# Designing an antibody Fv against an ectoine hydroxylase-related dioxygenase

The target is an ectoine hydroxylase-related dioxygenase from Alphaproteobacteria.

Target sequence: MRAVLFDKTAGTNWSLAWHQDRTICVERRKELQGFGPWTTKQGMQHVAPPFELLSRMVTLRVHLDDVPATNSPLLIAPGSHKHGRVPVGAIDAVVRQCGTYTCLADAGDVWAYATPILHASEAAAMPARRRVLQVDFAAEDLPGGLEWLGV

Starting Fv, numbered sequentially along each chain: VH: QVQLQQSGAELAKPGASVNLSCKASGYTFTDLDLHWVKQRPGQGLEWIGYINPNNGYTSYNQQFKDKATLTADKSSSTAYMQLSRLTYEDSSVYYCAREFEGPLPDDPGMDVWGTGTTVTVSS VL: DVLMTQIPLSLPVSLGDQASISCRSSQNLQNANGDAYLEWYLQKPGQSPKLLIYKVSNRFSGVPDRFSGSGSGTDFTLKISRVEAEDLGVYYCFQTLHSPKTFGSGTKLEIK

Predicted starting complex, target first:
């Protein structure tokens, strides 16, 4: 399980290209076949699991502030999660096939989507406070003694 | 700006220990892994290991497991590498390098390096 | 340990030439999902190494577009389309999928 707070301001107003999430957060590192590589981002232990595990996960975005069209709303490619793992070179083609949807939100709104969905964001045209809590969920325990990062 | 400031040159005798430091600035020290790399004079690069400064987790190249000990001090934003039971083969430049803060969590890379600390082992 | 073999060990060039450096690994650098984890570094004389390429083909910020990386499995290539004087030095490939992480033997790019 992974919980990340996003907050875009004038100084952190970057775009994020179309991508598919490829990692999970775990409590501590442990070598396990089929899992890797390991990285640390924001102090959290990340590992790339077998894609089948990601394909069974759901991501929530909990909005703490309004997210209008001018302040970097989430972009998704609806149905793209059904394409399985999408190689980097094929991402643009799959996005074009699926189309795009802009996930606007008021404070308190929650967007829920399959974790493998292709998504992106653009730099805000009019940046304002935009706190979004992203939480990844799975209904299963990890194999080999790995433990989900608690929130 | 992100910087890794390494301690000064060390001269040591065989069998001694040295403690090398790597002070981070310009980013949140506990966010990213910090790597250590060895380079013998005129030779290639050799990965020693890394430390997660947030929780103290370490991973070592097995060749260095009994040679190097990695620690981190959150309060001073400083990582340390102790080299023990020095031999002539430990004479090298030692670099610290931080993990890349890339767009995706699985984006690896050592994007900021220290200038290196030279360790000379001589009797 | 994953052995990383670079070819050639020394590559003499004239400025403006195209250069190509090969890196081969003793094990597959693609994870279970097919993503490959190989980096390229340049170490100029008297300097620390600098990241050029990560995940096979992604240029690090500020790296000129004359640098390109490619490959899959166990066979990877760094190309420089027009060598400039600032490109001279030793190039290392580096794999990060398998523990321990390992560098290639290095390729020295130097003037003929």
């Amino acid at each position: 399980m992974r919980a990340v707070l996003f907050d875009k301001t004038a100084g952190t107003n970057w775009s994020l290209a179309w991508h598919q999430d490829r990692t999970i957060c775990v409590e501590r590192r442990k070598e396990l076949q089929g899992f890797g590589p390991w990285t640390t981002k924001q102090g959290m232990q990340h590992v790339a699991p077998p894609f089948e595990l990601l394909s069974r996960m759901v991501t929530l975005r909990v909005h703490l502030d309004d997210v209008p069209a001018t302040n970097s709303p989430l972009l998704i490619a609806p149905g793209s999660h059904k394409h399985g793992r999408v190689p980097v070179g094929a991402i643009d083609a799959v996005v074009r096939q699926c189309g795009t949807y802009t996930c606007l939100a008021d404070a308190g709104d929650v967007w829920a989507y399959a974790t493998p969905i292709l998504h992106a964001s653009e730099a805000a045209a009019m940046p304002a406070r935009r706190r979004v809590l992203q939480v990844d969920f799975a209904a299963e325990d990890l194999p080999g003694g790995l433990e989900w990062l608690g929130v | 700006q992100v910087q890794l400031q390494q301690s000064g040159a060390e001269l040591a005798k065989p069998g001694a220990s040295v403690n090398l430091s790597c002070k981070a600035s310009g980013y949140t020290f506990t966010d990213l892994d910090l790597h250590w790399v060895k380079q013998r004079p005129g030779q290639g690069l050799e990965w020693i290991g890394y430390i997660n400064p947030n929780n103290g987790y370490t991973s070592y190249n097995q060749q260095f497991k009994d040679k190097a000990t990695l620690t981190a001090d959150k309060s001073s934003s400083t990582a340390y590498m102790q080299l023990s039971r020095l031999t002539y083969e430990d004479s090298s430049v030692y670099y610290c390098a931080r993990e890349f803060e890339g767009p995706l969590p699985d984006d690896p890379g050592m994007d900021v390096w220290g200038t290196g600390t030279t360790v000379t082992v001589s009797s | 340990d994953v052995l990383m073999t670079q070819i050639p060990l020394s590559l003499p060039v004239s400025l403006g030439d195209q250069a190509s450096i090969s890196c081969r690994s003793s094990q597959n650098l693609q994870n279970a999902n097919g993503d490959a984890y190989l980096e390229w570094y340049l170490q100029k004389p008297g300097q620390s190494p600098k990241l050029l390429i990560y995940k096979v083909s992604n240029r690090f910020s500020g790296v000129p577009d004359r640098f390109s990386g490619s490959g899959s499995g166990t066979d990877f290539t760094l190309k420089i389309s027009r060598v400039e004087a600032e490109d001279l030095g030793v190039y290392y490939c580096f794999q990060t999928l398998h523990s321990p992480k390992t560098f290639g033997s290095g390729t020295k790019l130097e003037i003929k």

All structures and binding changes here are computed predictions, not measurements.

## 1. Heavy D31→S / light N33→D

The starting design is the first reference. Heavy D31 makes backbone hydrogen bonds with target Q42 and G43, and light N33 hydrogen-bonds to the backbone of target P49 and F51. Might this candidate bind more poorly?

Prediction: Yes, much poorer binding is expected. No reliable pose emerges. Aspartate lacks asparagine's hydrogen-bond donor, which may matter, but either substitution could be responsible.

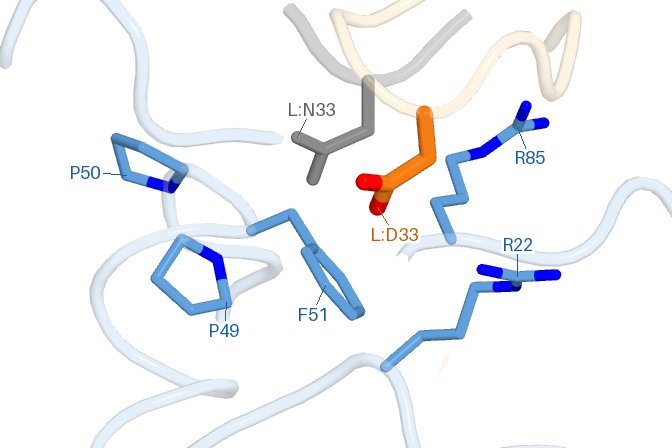
Light N33→D near target P49, F51 and R85, with the old side chain gray, the new one orange and target residues blue. The close-ups each come from a single predicted structure, whose polar contacts are dashed; the text follows the consensus of the predictions, so the two can differ.

## 2. Heavy L104→I / P105→D

Heavy L104 rests against target H19, while heavy P105 contacts target T23, T39 and H46. Do these substitutions hurt or help binding?

Prediction: They help, and the candidate becomes the reference. Isoleucine keeps the H19 contact, and aspartate lies against target R22. Opposite charges may contribute, though neither substitution is tested alone.

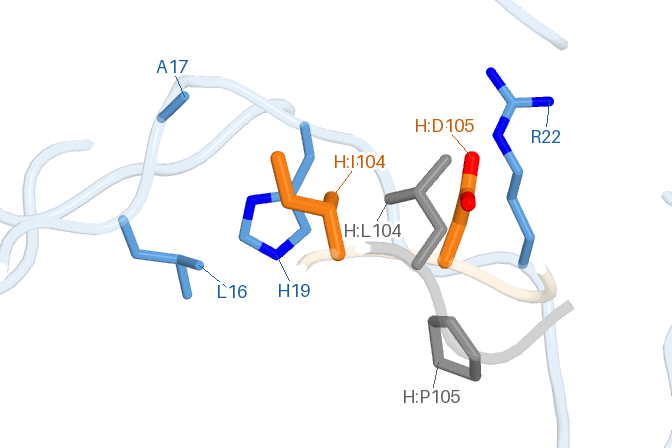
Heavy L104→I / P105→D near target H19 and R22.

## 3. Heavy N54→S / light N33→L / light Y37→K

Heavy N54 hydrogen-bonds to the target backbone at G43, as light N33 does at P49 and F51. Light Y37 leans on target P37. Does this candidate compromise binding?

Prediction: Yes, severely. No dependable binding mode appears. Leucine cannot reproduce the amide's hydrogen bonds, and lysine offers proline no aromatic face, so several losses may combine.

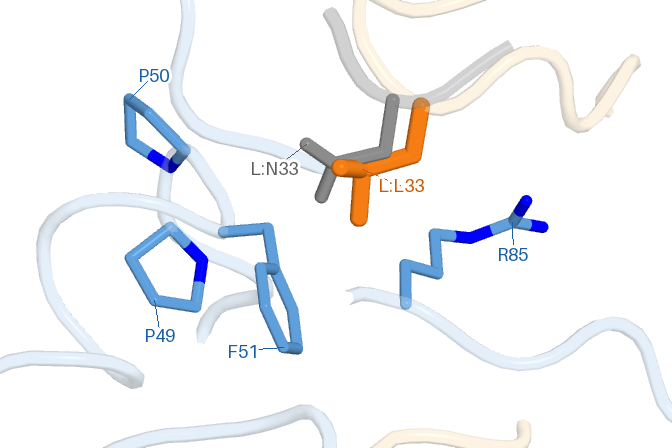
Light N33→L near target P49, P50, F51 and R85.

## 4. Heavy N52→D / N55→E

Heavy N52 hydrogen-bonds to the backbone of target G43, and heavy N55 grazes target Q45. What happens to binding when both become acidic?

Prediction: It probably deteriorates. Heavy D52 bonds to Q45 instead, and heavy E55 just reaches target E27. The new bond may not repay the lost one in this setting.

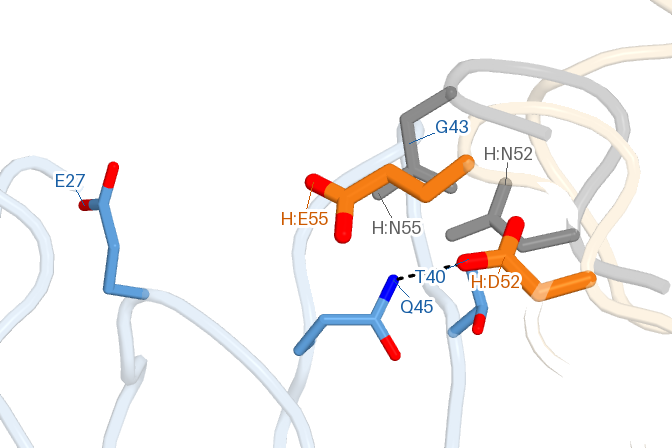
Heavy N52→D / N55→E near target E27, G43 and Q45.

## 5. Heavy N52→D

Here only heavy N52, the partner of target G43, changes. Would you expect this to help the binder engage?

Prediction: No, it should hinder engagement greatly. Aspartate again trades G43 for target Q45. A single hydrogen bond may be too little compensation for bringing a charge into the interface.

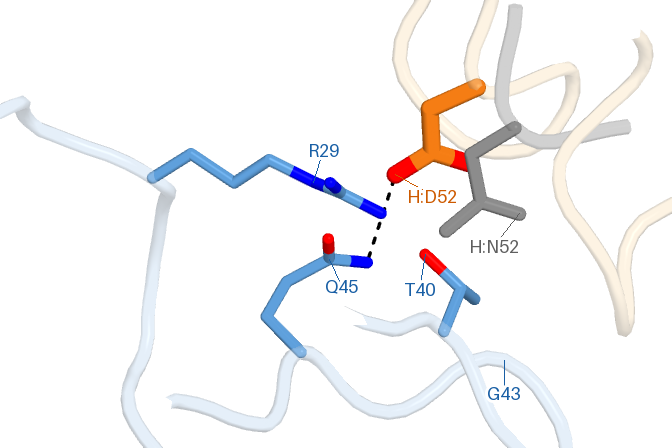
Heavy N52→D near target R29, T40, G43 and Q45.

## 6. Heavy D31→E / heavy Y57→L / light D35→F

Heavy D31 bonds to target Q42 and G43, heavy Y57 lies against target R29, and light D35 forms a salt bridge with target R85. Will this candidate engage more strongly?

Prediction: No, less strongly. Glutamate keeps the backbone bonds, leucine shifts to target R28 and Q45, and phenylalanine meets target R22 and V88. Losing the salt bridge and tyrosine packing plausibly outweighs these contacts.

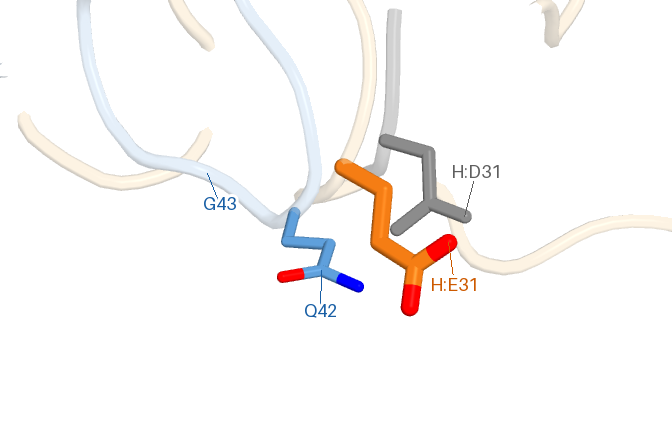
Heavy D31→E near target Q42 and G43.

## 7. Heavy N52→S / light Y37→R

Heavy N52 bonds to target G43, and light Y37 sits against target P37. Might these substitutions weaken binding?

Prediction: Yes, far weaker binding is expected. Without a trustworthy pose, contacts cannot explain why. As in candidate 3, a positive charge replaces the ring beside P37, a possible shared cause.

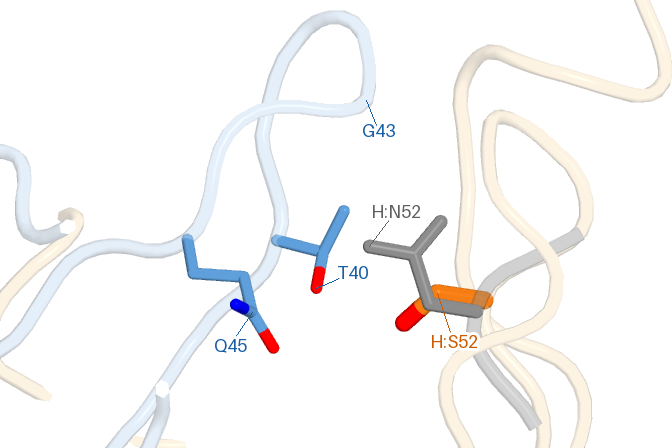
Heavy N52→S near target T40, G43 and Q45.

## 8. Light T96→Y

Light T96 only brushes target P37. Does tyrosine here hurt or help binding?

Prediction: It helps, and the substitution joins the reference. Tyrosine packs against target P37 and T39 and hydrogen-bonds to the backbone of target W38. Its ring probably spans a gap that threonine cannot, carrying a hydroxyl to the strand.

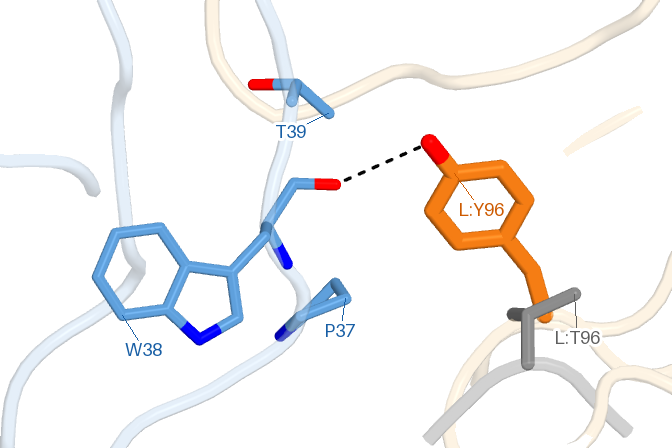
Light T96→Y near target P37, W38 and T39.

## 9. Heavy N52→D / N55→E

In the updated reference, heavy N52 still bonds to target G43, and heavy N55 skims target Q45. What happens to binding with the acidic pair now?

Prediction: It probably deteriorates again. Heavy D52 bonds to Q45, while heavy E55 stays peripheral. Heavy D33 gains a salt bridge with target R29, apparently too little to offset the exchange.

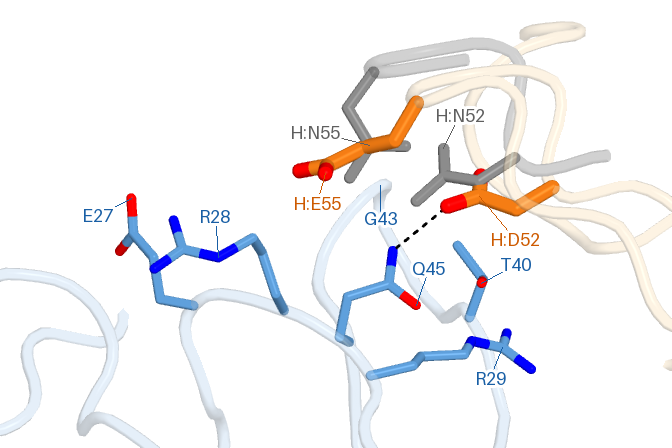
Heavy N52→D / N55→E near target R29, G43 and Q45.

## 10. Heavy N52→D / P103→E / P108→T

Heavy N52 bonds to target G43, while heavy P103 and P108 scarcely reach target L16 and T39, respectively. Would you expect this trio to help engagement?

Prediction: Yes, it should help, and all three enter the reference. Heavy D52 now bonds to both target T40 and Q45, while the other two new residues make little contact. Heavy D33 gains a salt bridge with target R29, and heavy E101 a backbone bond to target K41. Removing two prolines may let CDR-H3 settle differently and accommodate the aspartate, but the credit belongs to the combination.

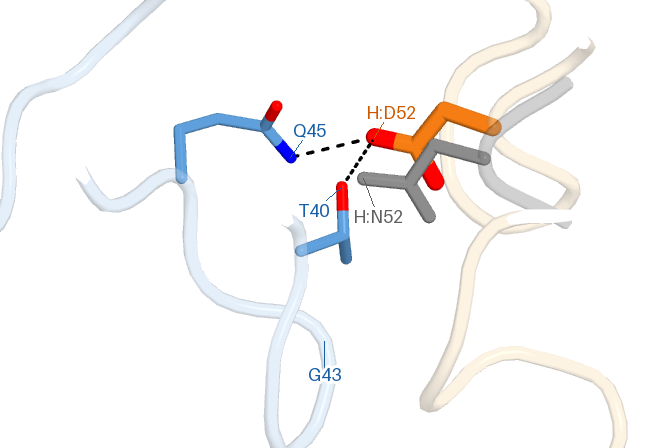
Heavy N52→D near target T40, G43 and Q45.

## 11. Heavy D33→Y / D105→P

Heavy D33 pairs with target R29 and bonds to target T40. Heavy D105 hydrogen-bonds to target R22 and T23. Will this candidate bind more strongly?

Prediction: No, less strongly. Tyrosine hydrogen-bonds to R29 and touches target T39 and T40, while proline regains its original contacts. Losing the salt bridge and the D105 hydrogen bonds is a likely cost.

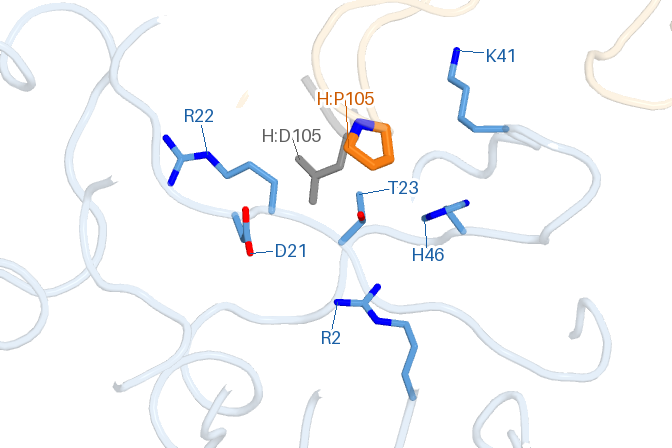
Heavy D105→P near target D21, R22, T23 and H46.

## 12. Heavy L32→N / heavy Y57→H / light A36→D

Heavy L32 grazes target T40 and K41, heavy Y57 rests on target R29, and light A36 has no consistent target contact. Might this candidate bind more poorly?

Prediction: Yes, far more poorly. Histidine still meets R29, and the other two remain marginal. Heavy D52 loses target T40, and CDR-H3 contacts with K41 rearrange. Altered loop shape is possible, but the contacts do not clearly explain so large a drop.

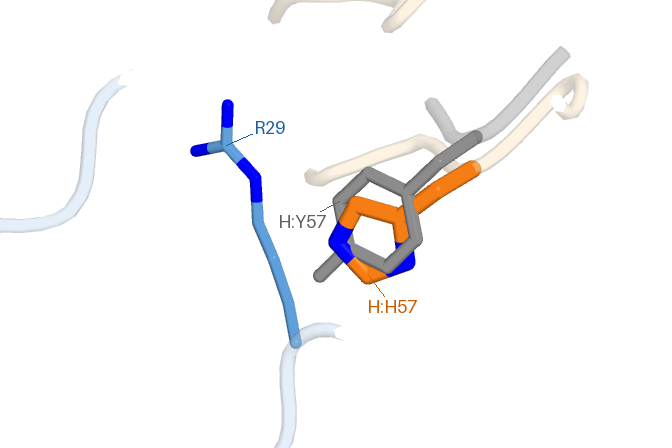
Heavy Y57→H near target R29.

## 13. Heavy D31→H / heavy I104→E / light Y37→F

Heavy D31 bonds to target Q42 and G43, heavy I104 touches target H19, and light Y37 meets target P37. Do these substitutions compromise binding?

Prediction: Yes, they do. Histidine and phenylalanine preserve the earlier contacts, but glutamate hardly reaches H19. Lost hydrophobic packing is a plausible cause, though it is not isolated.

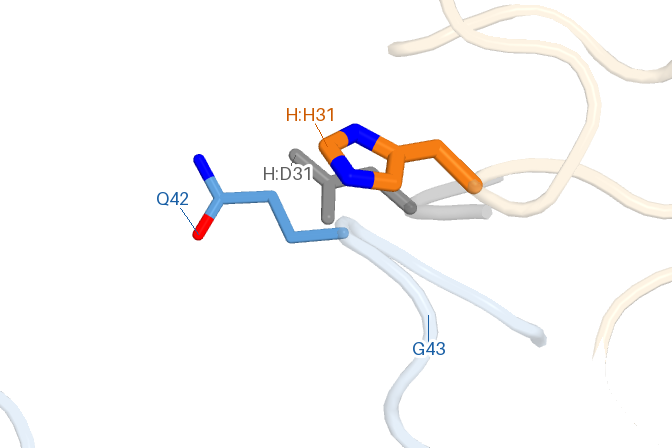
Heavy D31→H near target Q42 and G43.

## 14. Light D35→R

Light D35 forms salt bridges with target R22 and R85. Does reversing its charge hurt or help?

Prediction: It hurts greatly. Both bridges disappear, and the new arginine sits against R22, probably replacing attraction with repulsion.

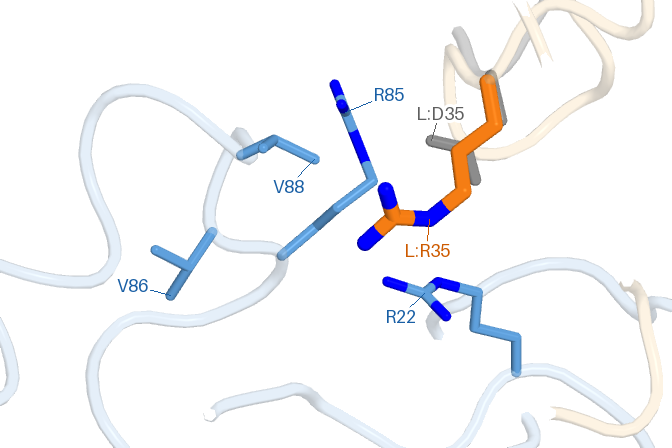
Light D35→R near target R22 and R85.

## 15. Heavy N55→E

Heavy N55 makes only glancing contact with target Q45. Does glutamate compromise binding relative to the reference?

Prediction: No, it roughly matches the reference, which stays unchanged. Glutamate also just skims Q45, suggesting that this position contributes little directly.

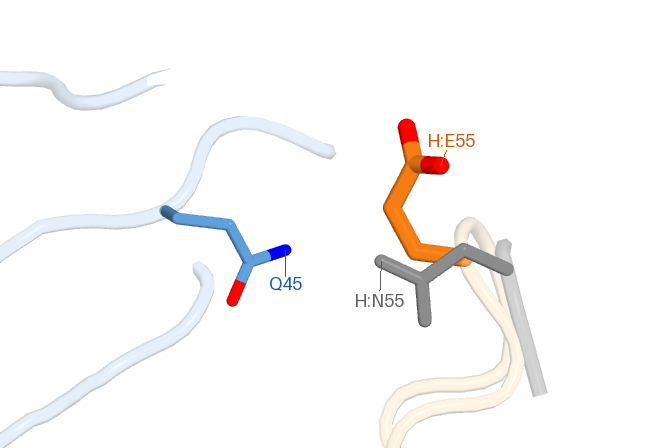
Heavy N55→E near target Q45.

## What does this target want from a binder?

Candidate 10 is the best design, with far better predicted binding than the start and a moderately confident interface. It carries heavy N52→D / P103→E / L104→I / P105→D / P108→T and light T96→Y.

Final sequence: VH: QVQLQQSGAELAKPGASVNLSCKASGYTFTDLDLHWVKQRPGQGLEWIGYIDPNNGYTSYNQQFKDKATLTADKSSSTAYMQLSRLTYEDSSVYYCAREFEGEIDDDTGMDVWGTGTTVTVSS VL: DVLMTQIPLSLPVSLGDQASISCRSSQNLQNANGDAYLEWYLQKPGQSPKLLIYKVSNRFSGVPDRFSGSGSGTDFTLKISRVEAEDLGVYYCFQYLHSPKTFGSGTKLEIK

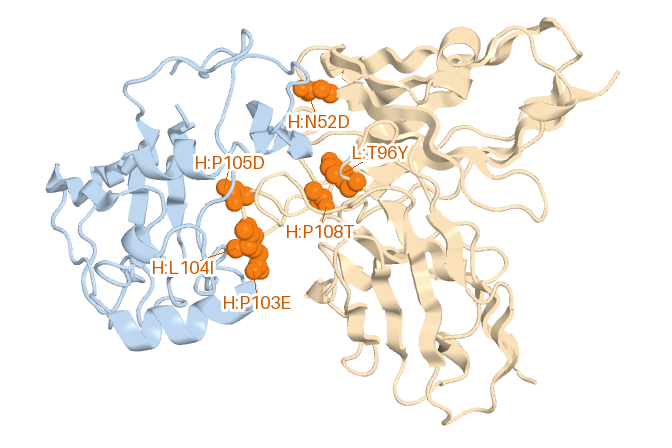
The final complex, with the target pale blue, the binder pale orange and substituted side chains as orange spheres.

The predictions favor acidic residues facing the target's arginines: light D35 at R22 and R85, heavy D33 at R29, and heavy D105 beside R22 and T23. They favor aromatic rings at light 37 and 96 against target P37, and a hydrophobic residue at heavy 104 against target H19. Heavy Y50 and Y57 pack against target R29.

The favored design keeps light N33's amide for the target backbone at P49 and F51, while heavy 31 and CDR-H3 hold target K41 to G43 through backbone bonds. Aspartate at heavy 52 is favored only alongside heavy P103→E / P108→T.

The predictions argue most directly against a positive charge at light 35 and against heavy N52→D alone. Less certainly, because these substitutions come in groups, they discourage replacing light N33 or heavy Y57, or putting a basic residue at light 37.